Substitutions in a minibinder against a Sinorhizobium DUF982 domain-containing protein

Target, a DUF982 domain-containing protein from an unclassified Sinorhizobium: MEDRKPFDPLTFETGRKPGEWRDIGNTADVALWLMQEWRGDPDGEAYQTALKVCLWVLDGQLPADDAREAFKAALKEAGLFFRE

Starting binder: QPTSAELEREAMIALIMALLMQSRGSSNGDDVVITLAFRLGDRKFVLEFRSAREARRILREAAEEAGVEFDDDGDREEYRRRRRRRRRRREEQ

A model of the two together, with the target as the first chain:
Amino acid sequence: MEDRKPFDPLTFETGRKPGEWRDIGNTADVALWLMQEWRGDPDGEAYQTALKVCLWVLDGQLPADDAREAFKAALKEAGLFFRE
Amino acid sequence: QPTSAELEREAMIALIMALLMQSRGSSNGDDVVITLAFRLGDRKFVLEFRSAREARRILREAAEEAGVEFDDDGDREEYRRRRRRRRRRREEQ
Repeated sequence: MEDRKPFDPLTFETGRKPGEWRDIGNTADVALWLMQEWRGDPDGEAYQTALKVCLWVLDGQLPADDAREAFKAALKEAGLFFRE
Repeated sequence: QPTSAELEREAMIALIMALLMQSRGSSNGDDVVITLAFRLGDRKFVLEFRSAREARRILREAAEEAGVEFDDDGDREEYRRRRRRRRRRREEQ
């Protein structure tokens, strides 16, 4: 229905409370998380890049795996762990 | 008082929202005007648009009026250049 630009899922720390993890598997959900739930520094370079990459993937300019990689970089910048 | 980086982020978020709303509109909504309320600094805007291209044009103009250069194409090319360099470095290791 909607083109959410799926990728191989990963599990990540949310940063909202200790021990909270979530699964994520598409670019639309990454974009929404970054815009609505992100607890890291919004001025971080990797965070800003992840927003831009999500935009470009949703616009059909980049493959969805680029959003997955950019999200992992944003998590690392924020000190949040993830599992693939 | 907002920085250029903050204004650029706000414009980008608005454009992402526009893309997500257009995606939900289906092909049957070709003539549907989509309304998006957003904020750049202390100013509030209501966009009315039919396509992501129209939303991008309006957002670019609004950002430029606020003194922020919103060069989406140039940023994408810089990102692609950096991605190529990272891939090359991994292959050399």

All structures are predicted, and every binding outcome is computed from their interfaces rather than measured.

1. R9E and R56E reverse two binder charges. In the parent, initially the starting binder, Arg9 (helix 1) lies against target Pro42 and Leu51 and forms a salt bridge with Asp43; Arg56 (helix 2) pairs with target Asp59. Following these substitutions, the candidate is predicted to bind far less tightly. It cannot be placed reliably on the target, probably because two attractions become repulsions.

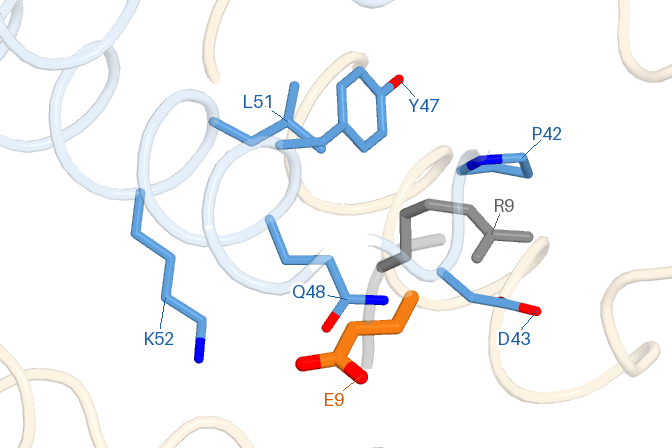
R9E with target Pro42, Asp43 and Leu51; close-ups show old side chains in gray, new ones in orange and target residues in blue. In every panel, a dashed line is a polar contact in that particular model; a bond that most other predictions lack is treated as absent in the text.

2. R56Y and R83E replace the binder arginines paired with target Asp59 and, from helix 3, Asp66. The modelled interaction loses strength against the parent. Neither new residue keeps a steady contact, suggesting that one or both aspartates favor a positive partner.

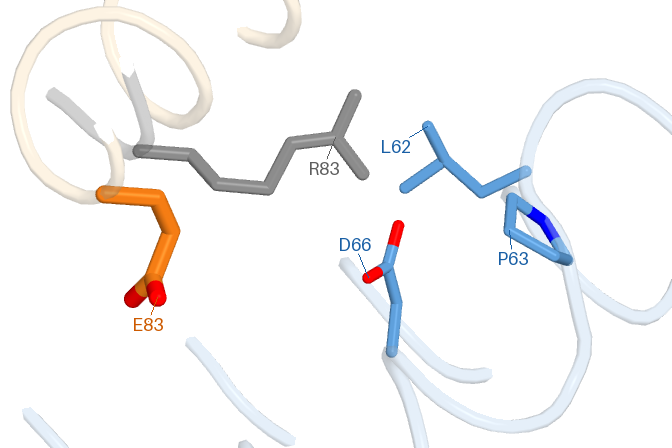
R83E with target Leu62, Pro63 and Asp66.

3. The binder is changed by E8L and Y79W. Glu8 pairs with target Lys52, while Tyr79 rests on target Thr49, Val53, Trp56 and Leu62. Severe impairment of binding is predicted. Leu8 makes no lasting contact, and Trp79 leaves target Leu62 to reach Ala70 and hydrogen-bond with Asp66. The larger ring may fit this patch poorly, though the lost salt bridge could also contribute.

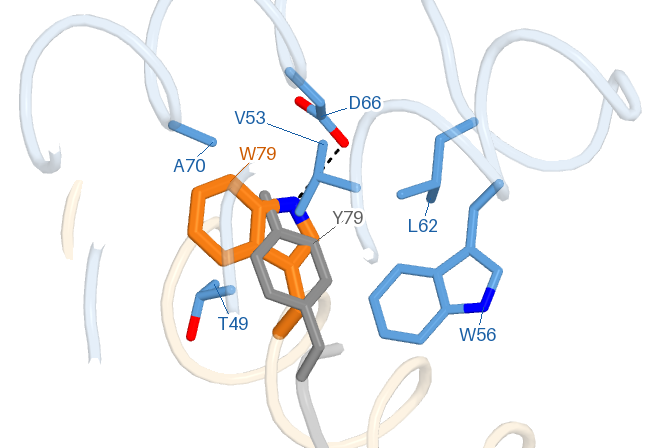
Y79W with target Val53, Trp56, Leu62, Asp66 and Ala70.

4. D72R and Y79M alter binder helix 3, where Asp72 hydrogen-bonds to target Trp56 and Tyr79 covers the adjoining patch. The candidate shows much poorer predicted binding. Arg72 brings a positive charge near target Lys52, Met79 retains only target Trp56 and Leu62, and binder Arg82 loses its salt bridge to target Glu45. Repulsion and reduced packing are both plausible causes.

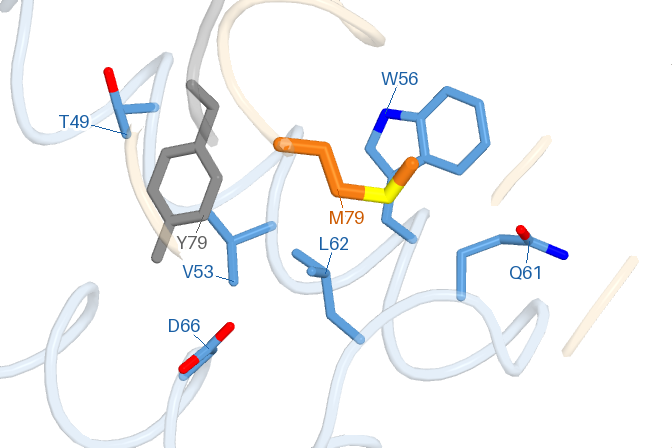
Y79M with target Thr49, Val53, Trp56 and Leu62.

5. L15A, S23D and R76E replace binder Leu15, which packs against target Leu55; Ser23, which grazes target Asp3; and Arg76, which lies along target Trp56 and Gln61. Compared with the parent, the candidate shows a large loss of computed affinity. No dependable complex emerges. Trimming a hydrophobic contact and adding negative charge against an acidic target may both be costly.

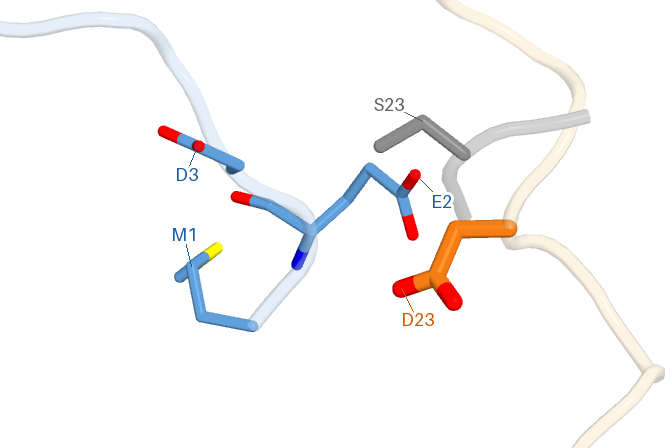
S23D with target Met1, Glu2 and Asp3.

6. R56Q and R82Q neutralize the binder arginines paired with target Asp59 and Glu45, respectively. After these substitutions, predicted affinity is lower. Gln56 only brushes target Asp59 and Gln82 has no stable partner, so a neutral amide seems an inadequate substitute for charge in at least one position.

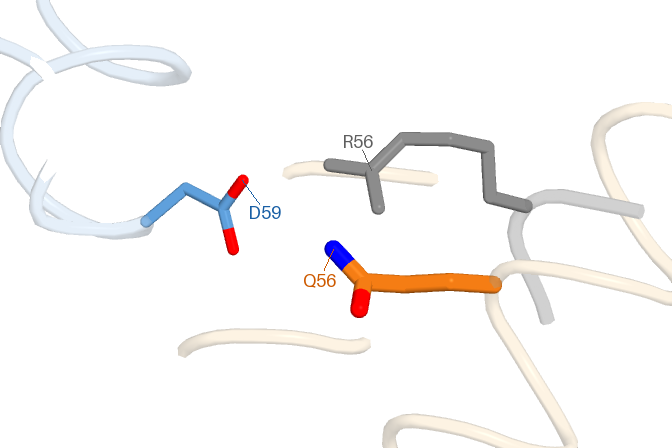
R56Q with target Asp59.

7. L20I changes a binder helix 1 residue lying on target Ala28, Leu32 and Leu58, and D73Q a helix 3 residue without steady contact. This candidate is expected to bind more tightly and becomes the parent. Ile20 keeps only target Leu32 and Leu58, but Gln73 and binder Arg76 both gain hydrogen bonds to target Gln61, which may explain the gain. Binder Glu6 no longer sits near the like charge of target Asp43. The salt bridges of binder Glu8 and Arg82 disappear, suggesting that neither is essential.

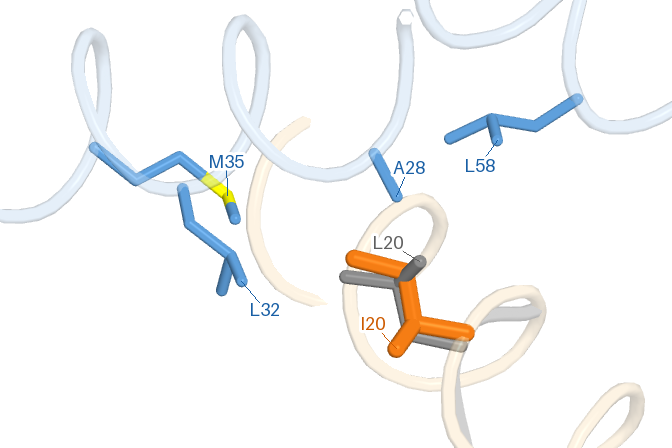
L20I with target Ala28, Leu32, Met35 and Leu58.

8. A5K and L19V fall in binder helix 1, where Ala5 has no regular partner and Leu19 contacts target Leu55, Leu58 and Asp59. The predicted interaction gains strength, and both substitutions are carried forward. Val19 keeps all three contacts, while Lys5 lightly touches target Asp43 and Gln48; binder Arg24 loses target Glu2, and Tyr79 loses target Thr49. Attraction between Lys5 and the aspartate may help, but the contacts do not clearly explain the gain.

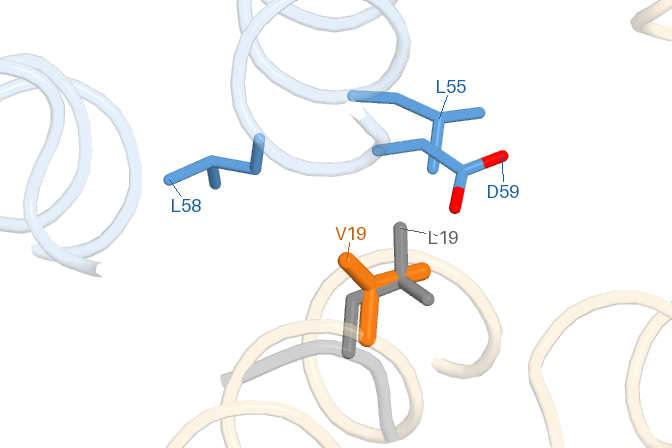
L19V with target Leu55, Leu58 and Asp59.

9. The binder is changed by K5R, S23K and A63L. Lys5 skims target Asp43 and Gln48, Ser23 now rests on target Asp3, and Ala63 makes no steady contact. Impaired binding is predicted. Arg5 hydrogen-bonds to the target Asp43 backbone, Lys23 stays on Asp3, and Leu63 finds no partner. Binder Val19 and Asp72 leave target Leu55 and Gln73 loses its hydrogen bond, so peripheral gains may come at the center's expense.

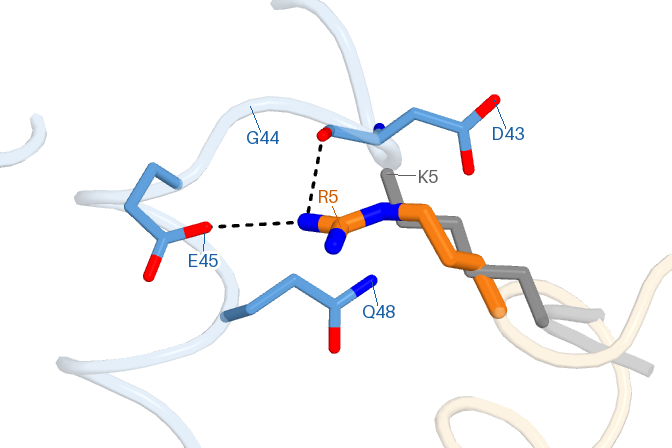
K5R with target Asp43, Gly44, Glu45 and Gln48.

10. M17V, R56Q and Q73L replace the binder residues that respectively pack against target Met35, pair with Asp59 and hydrogen-bond to Gln61. The candidate shows far poorer computed binding. Its placement is uncertain; glutamine cannot form the salt bridge, nor leucine the hydrogen bond, and these losses may add up.

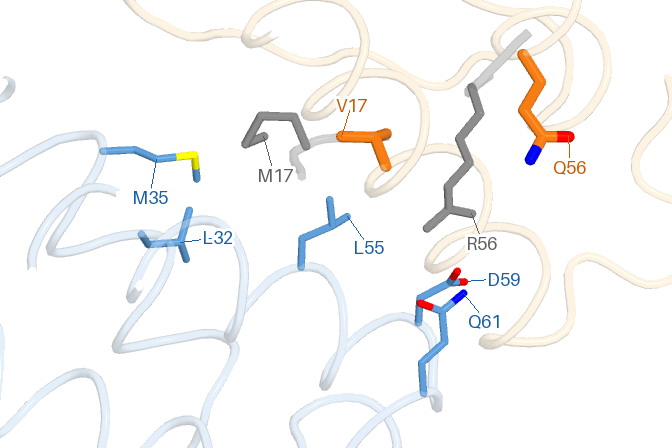
R56Q and M17V, laid onto the earlier design's pose, with target Met35, Asp59 and Gln61.

11. L15K, V19Q and R56L affect binder Leu15 and Val19, both on target Leu55, and Arg56. Val19 also touches target Leu58 and Asp59, the partner of Arg56. Relative to the parent, a large loss of affinity is predicted. No reliable binding mode is found, plausibly because polar groups now face hydrophobic leucines while a leucine faces the aspartate.

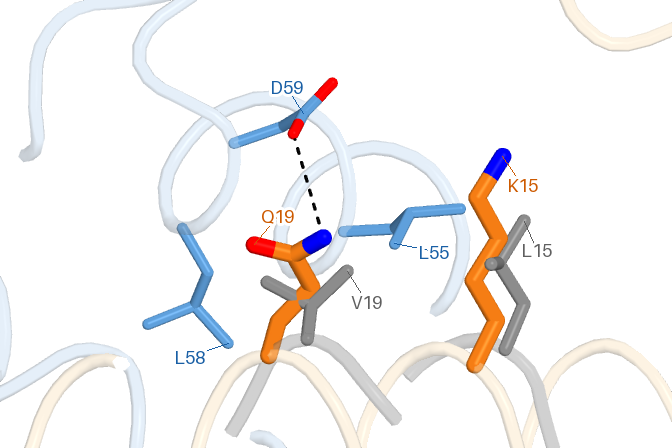
V19Q and L15K with target Leu55, Leu58 and Asp59.

12. K5R, R9N and Y79L replace binder Lys5, near target Asp43 and Gln48; Arg9, on target Pro42 and paired with Asp43; and Tyr79, on target Val53, Trp56 and Leu62. Afterwards, modelled affinity is much lower. The complex is poorly defined, perhaps because a salt bridge and a broad aromatic surface are removed together.

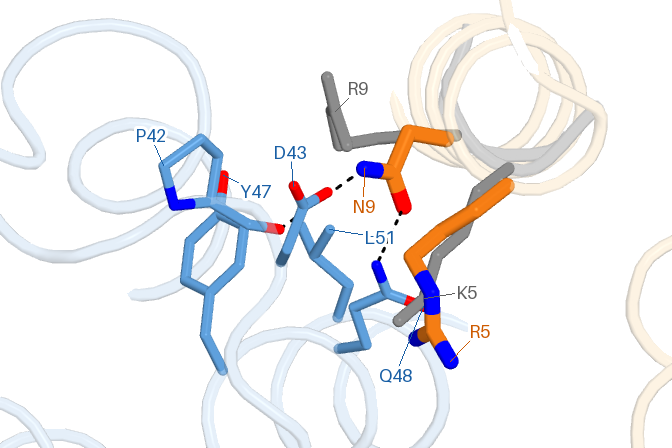
R9N and K5R with target Pro42, Asp43, Gln48 and Leu51.

13. I20M, A52M and E64A change binder Ile20, on target Leu32 and Leu58, and two helix 2 residues: Ala52, just reaching target Asp59, and Glu64, without steady contact. The candidate is predicted to bind more tightly and becomes the parent. Met20 recovers target Ala28, Met52 packs against target Asp59, and Ala64 remains unengaged. Binder Lys5 and Arg9 gain hydrogen bonds to the target backbone at Asp43 and Pro42, and Met12 gains target Leu51. The long, flexible methionines may fill the interface better, though no substitution is isolated.

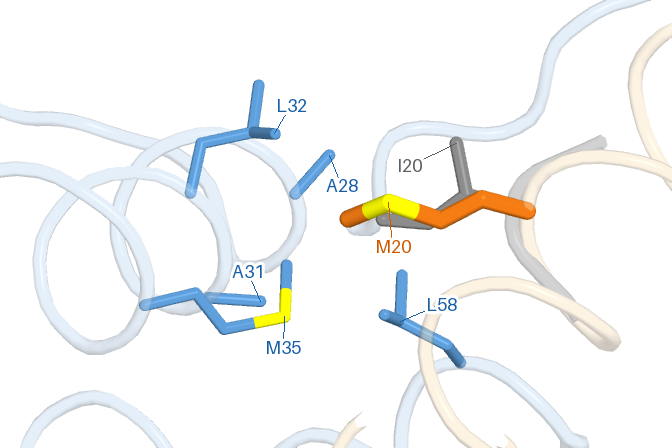
I20M with target Ala28, Ala31, Leu32 and Leu58.

14. S23E, R76Y and R80I replace binder Ser23, grazing target Met1 and Glu2; Arg76, lying on target Trp56 and hydrogen-bonded to Gln61; and Arg80, grazing target Gln61 and Leu62. The modelled interaction roughly keeps the parent's strength, and the parent is retained. Glu23 and Ile80 remain marginal. Tyr76 covers target Trp56, Gln61 and Leu62 and hydrogen-bonds to the Gln61 backbone, apparently standing in for arginine.

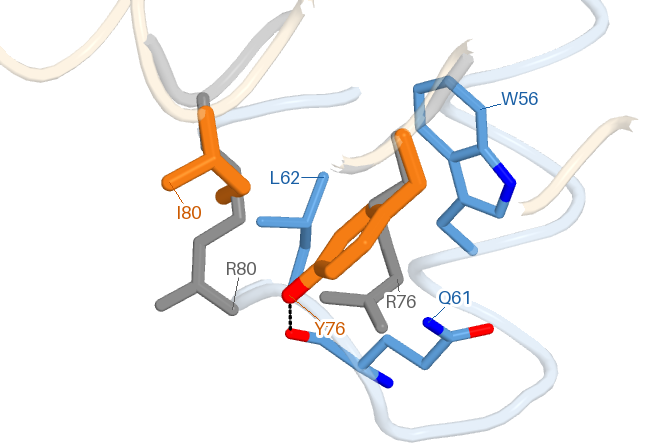
R76Y and R80I with target Trp56, Gln61 and Leu62.

15. The binder is changed by M17N and R76A. Met17 now only skims target Met35, while Arg76 engages target Trp56 and Gln61. Essentially no net effect on binding is predicted, and the parent stays. Asn17 also skims Met35, and Ala76 keeps only Trp56. The arginine's bond to Gln61 thus appears dispensable in this parent.

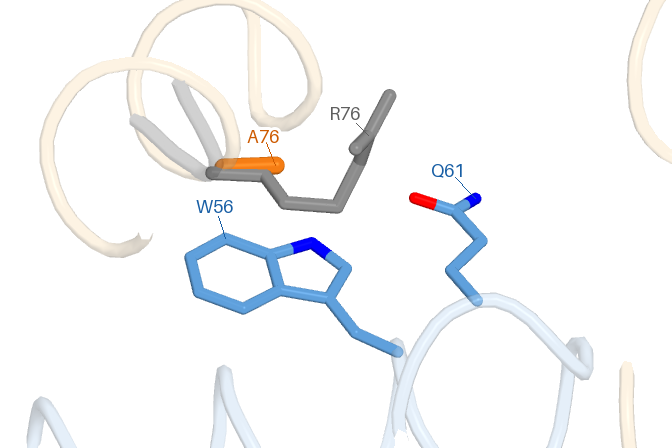
R76A with target Trp56 and Gln61.

16. R76A is combined with R83K, shortening the binder side chain on target Trp56 and Gln61 and exchanging the one paired with target Asp66. Predicted binding is about unchanged, and neither substitution is kept. Ala76 again contacts Trp56, while Lys83 preserves the salt bridge. Alongside candidate 2, this suggests that position 83 needs positive charge rather than arginine specifically.

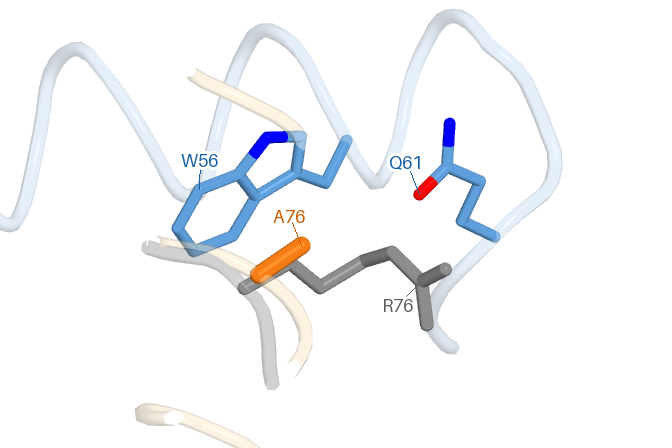
R76A, from the R76A/R83K candidate, with target Trp56 and Gln61.

17. L15F, I16L and D75M replace binder Leu15, on target Leu55; Ile16, on target Met35, Leu51 and Leu55; and Asp75, which touches target Trp56 and pairs with Lys52. Against the parent, the candidate shows a loss of predicted affinity. Phe15 stays on Leu55, Leu16 trades Leu51 for target Ala31 and Cys54, and Met75 keeps its packing without the salt bridge. That missing charge pair or the rearranged hydrophobic contacts could be responsible.

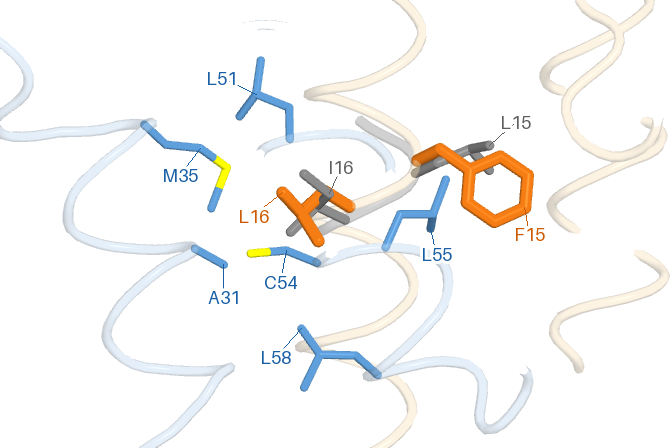
I16L and L15F with target Ala31, Met35, Leu51, Cys54 and Leu55.

The best design overall is candidate 13, with a confidently modelled interface and far better predicted binding than the starting binder. It carries A5K, L19V, L20M, A52M, E64A and D73Q.

Final binder: QPTSKELEREAMIALIMAVMMQSRGSSNGDDVVITLAFRLGDRKFVLEFRSMREARRILREAAAEAGVEFDDQGDREEYRRRRRRRRRRREEQ

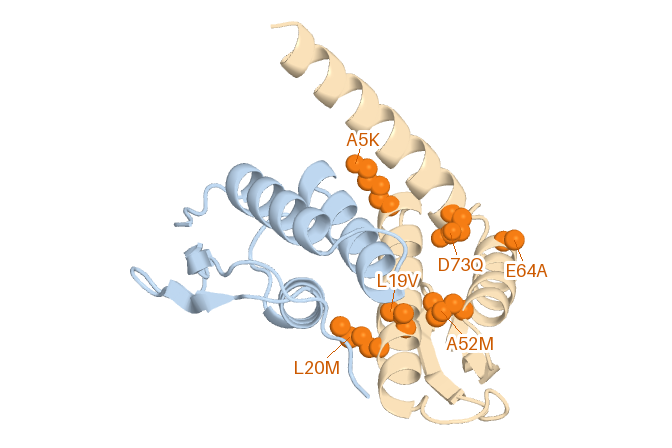
The final complex, with the target in pale blue, the binder in pale orange and side chains differing from the start as orange spheres.

The predictions favor a hydrophobic face on binder helix 1, with Met12, Ile13, Leu15, Ile16, Val19 and Met20 covering target Leu32, Met35, Leu51, Leu55 and Leu58. On helix 3 they favor Tyr79 over target Val53, Trp56 and Leu62, with Asp72 hydrogen-bonding to Trp56 and Gln73 to Gln61. Around these patches they favor complementary charges: binder Lys5 and Arg9 near target Asp43, Arg56 at target Asp59 (beside binder Met52), arginine or lysine at position 83 facing target Asp66, and Asp75 facing target Lys52. Binder positions 17, 23, 76 and 80 tolerate some variation.

They disfavor removing or reversing those charge pairs, placing polar residues at binder positions 15 and 19, and exchanging Tyr79 for tryptophan, methionine or leucine. Because every candidate combines substitutions, these preferences for individual positions remain inferences.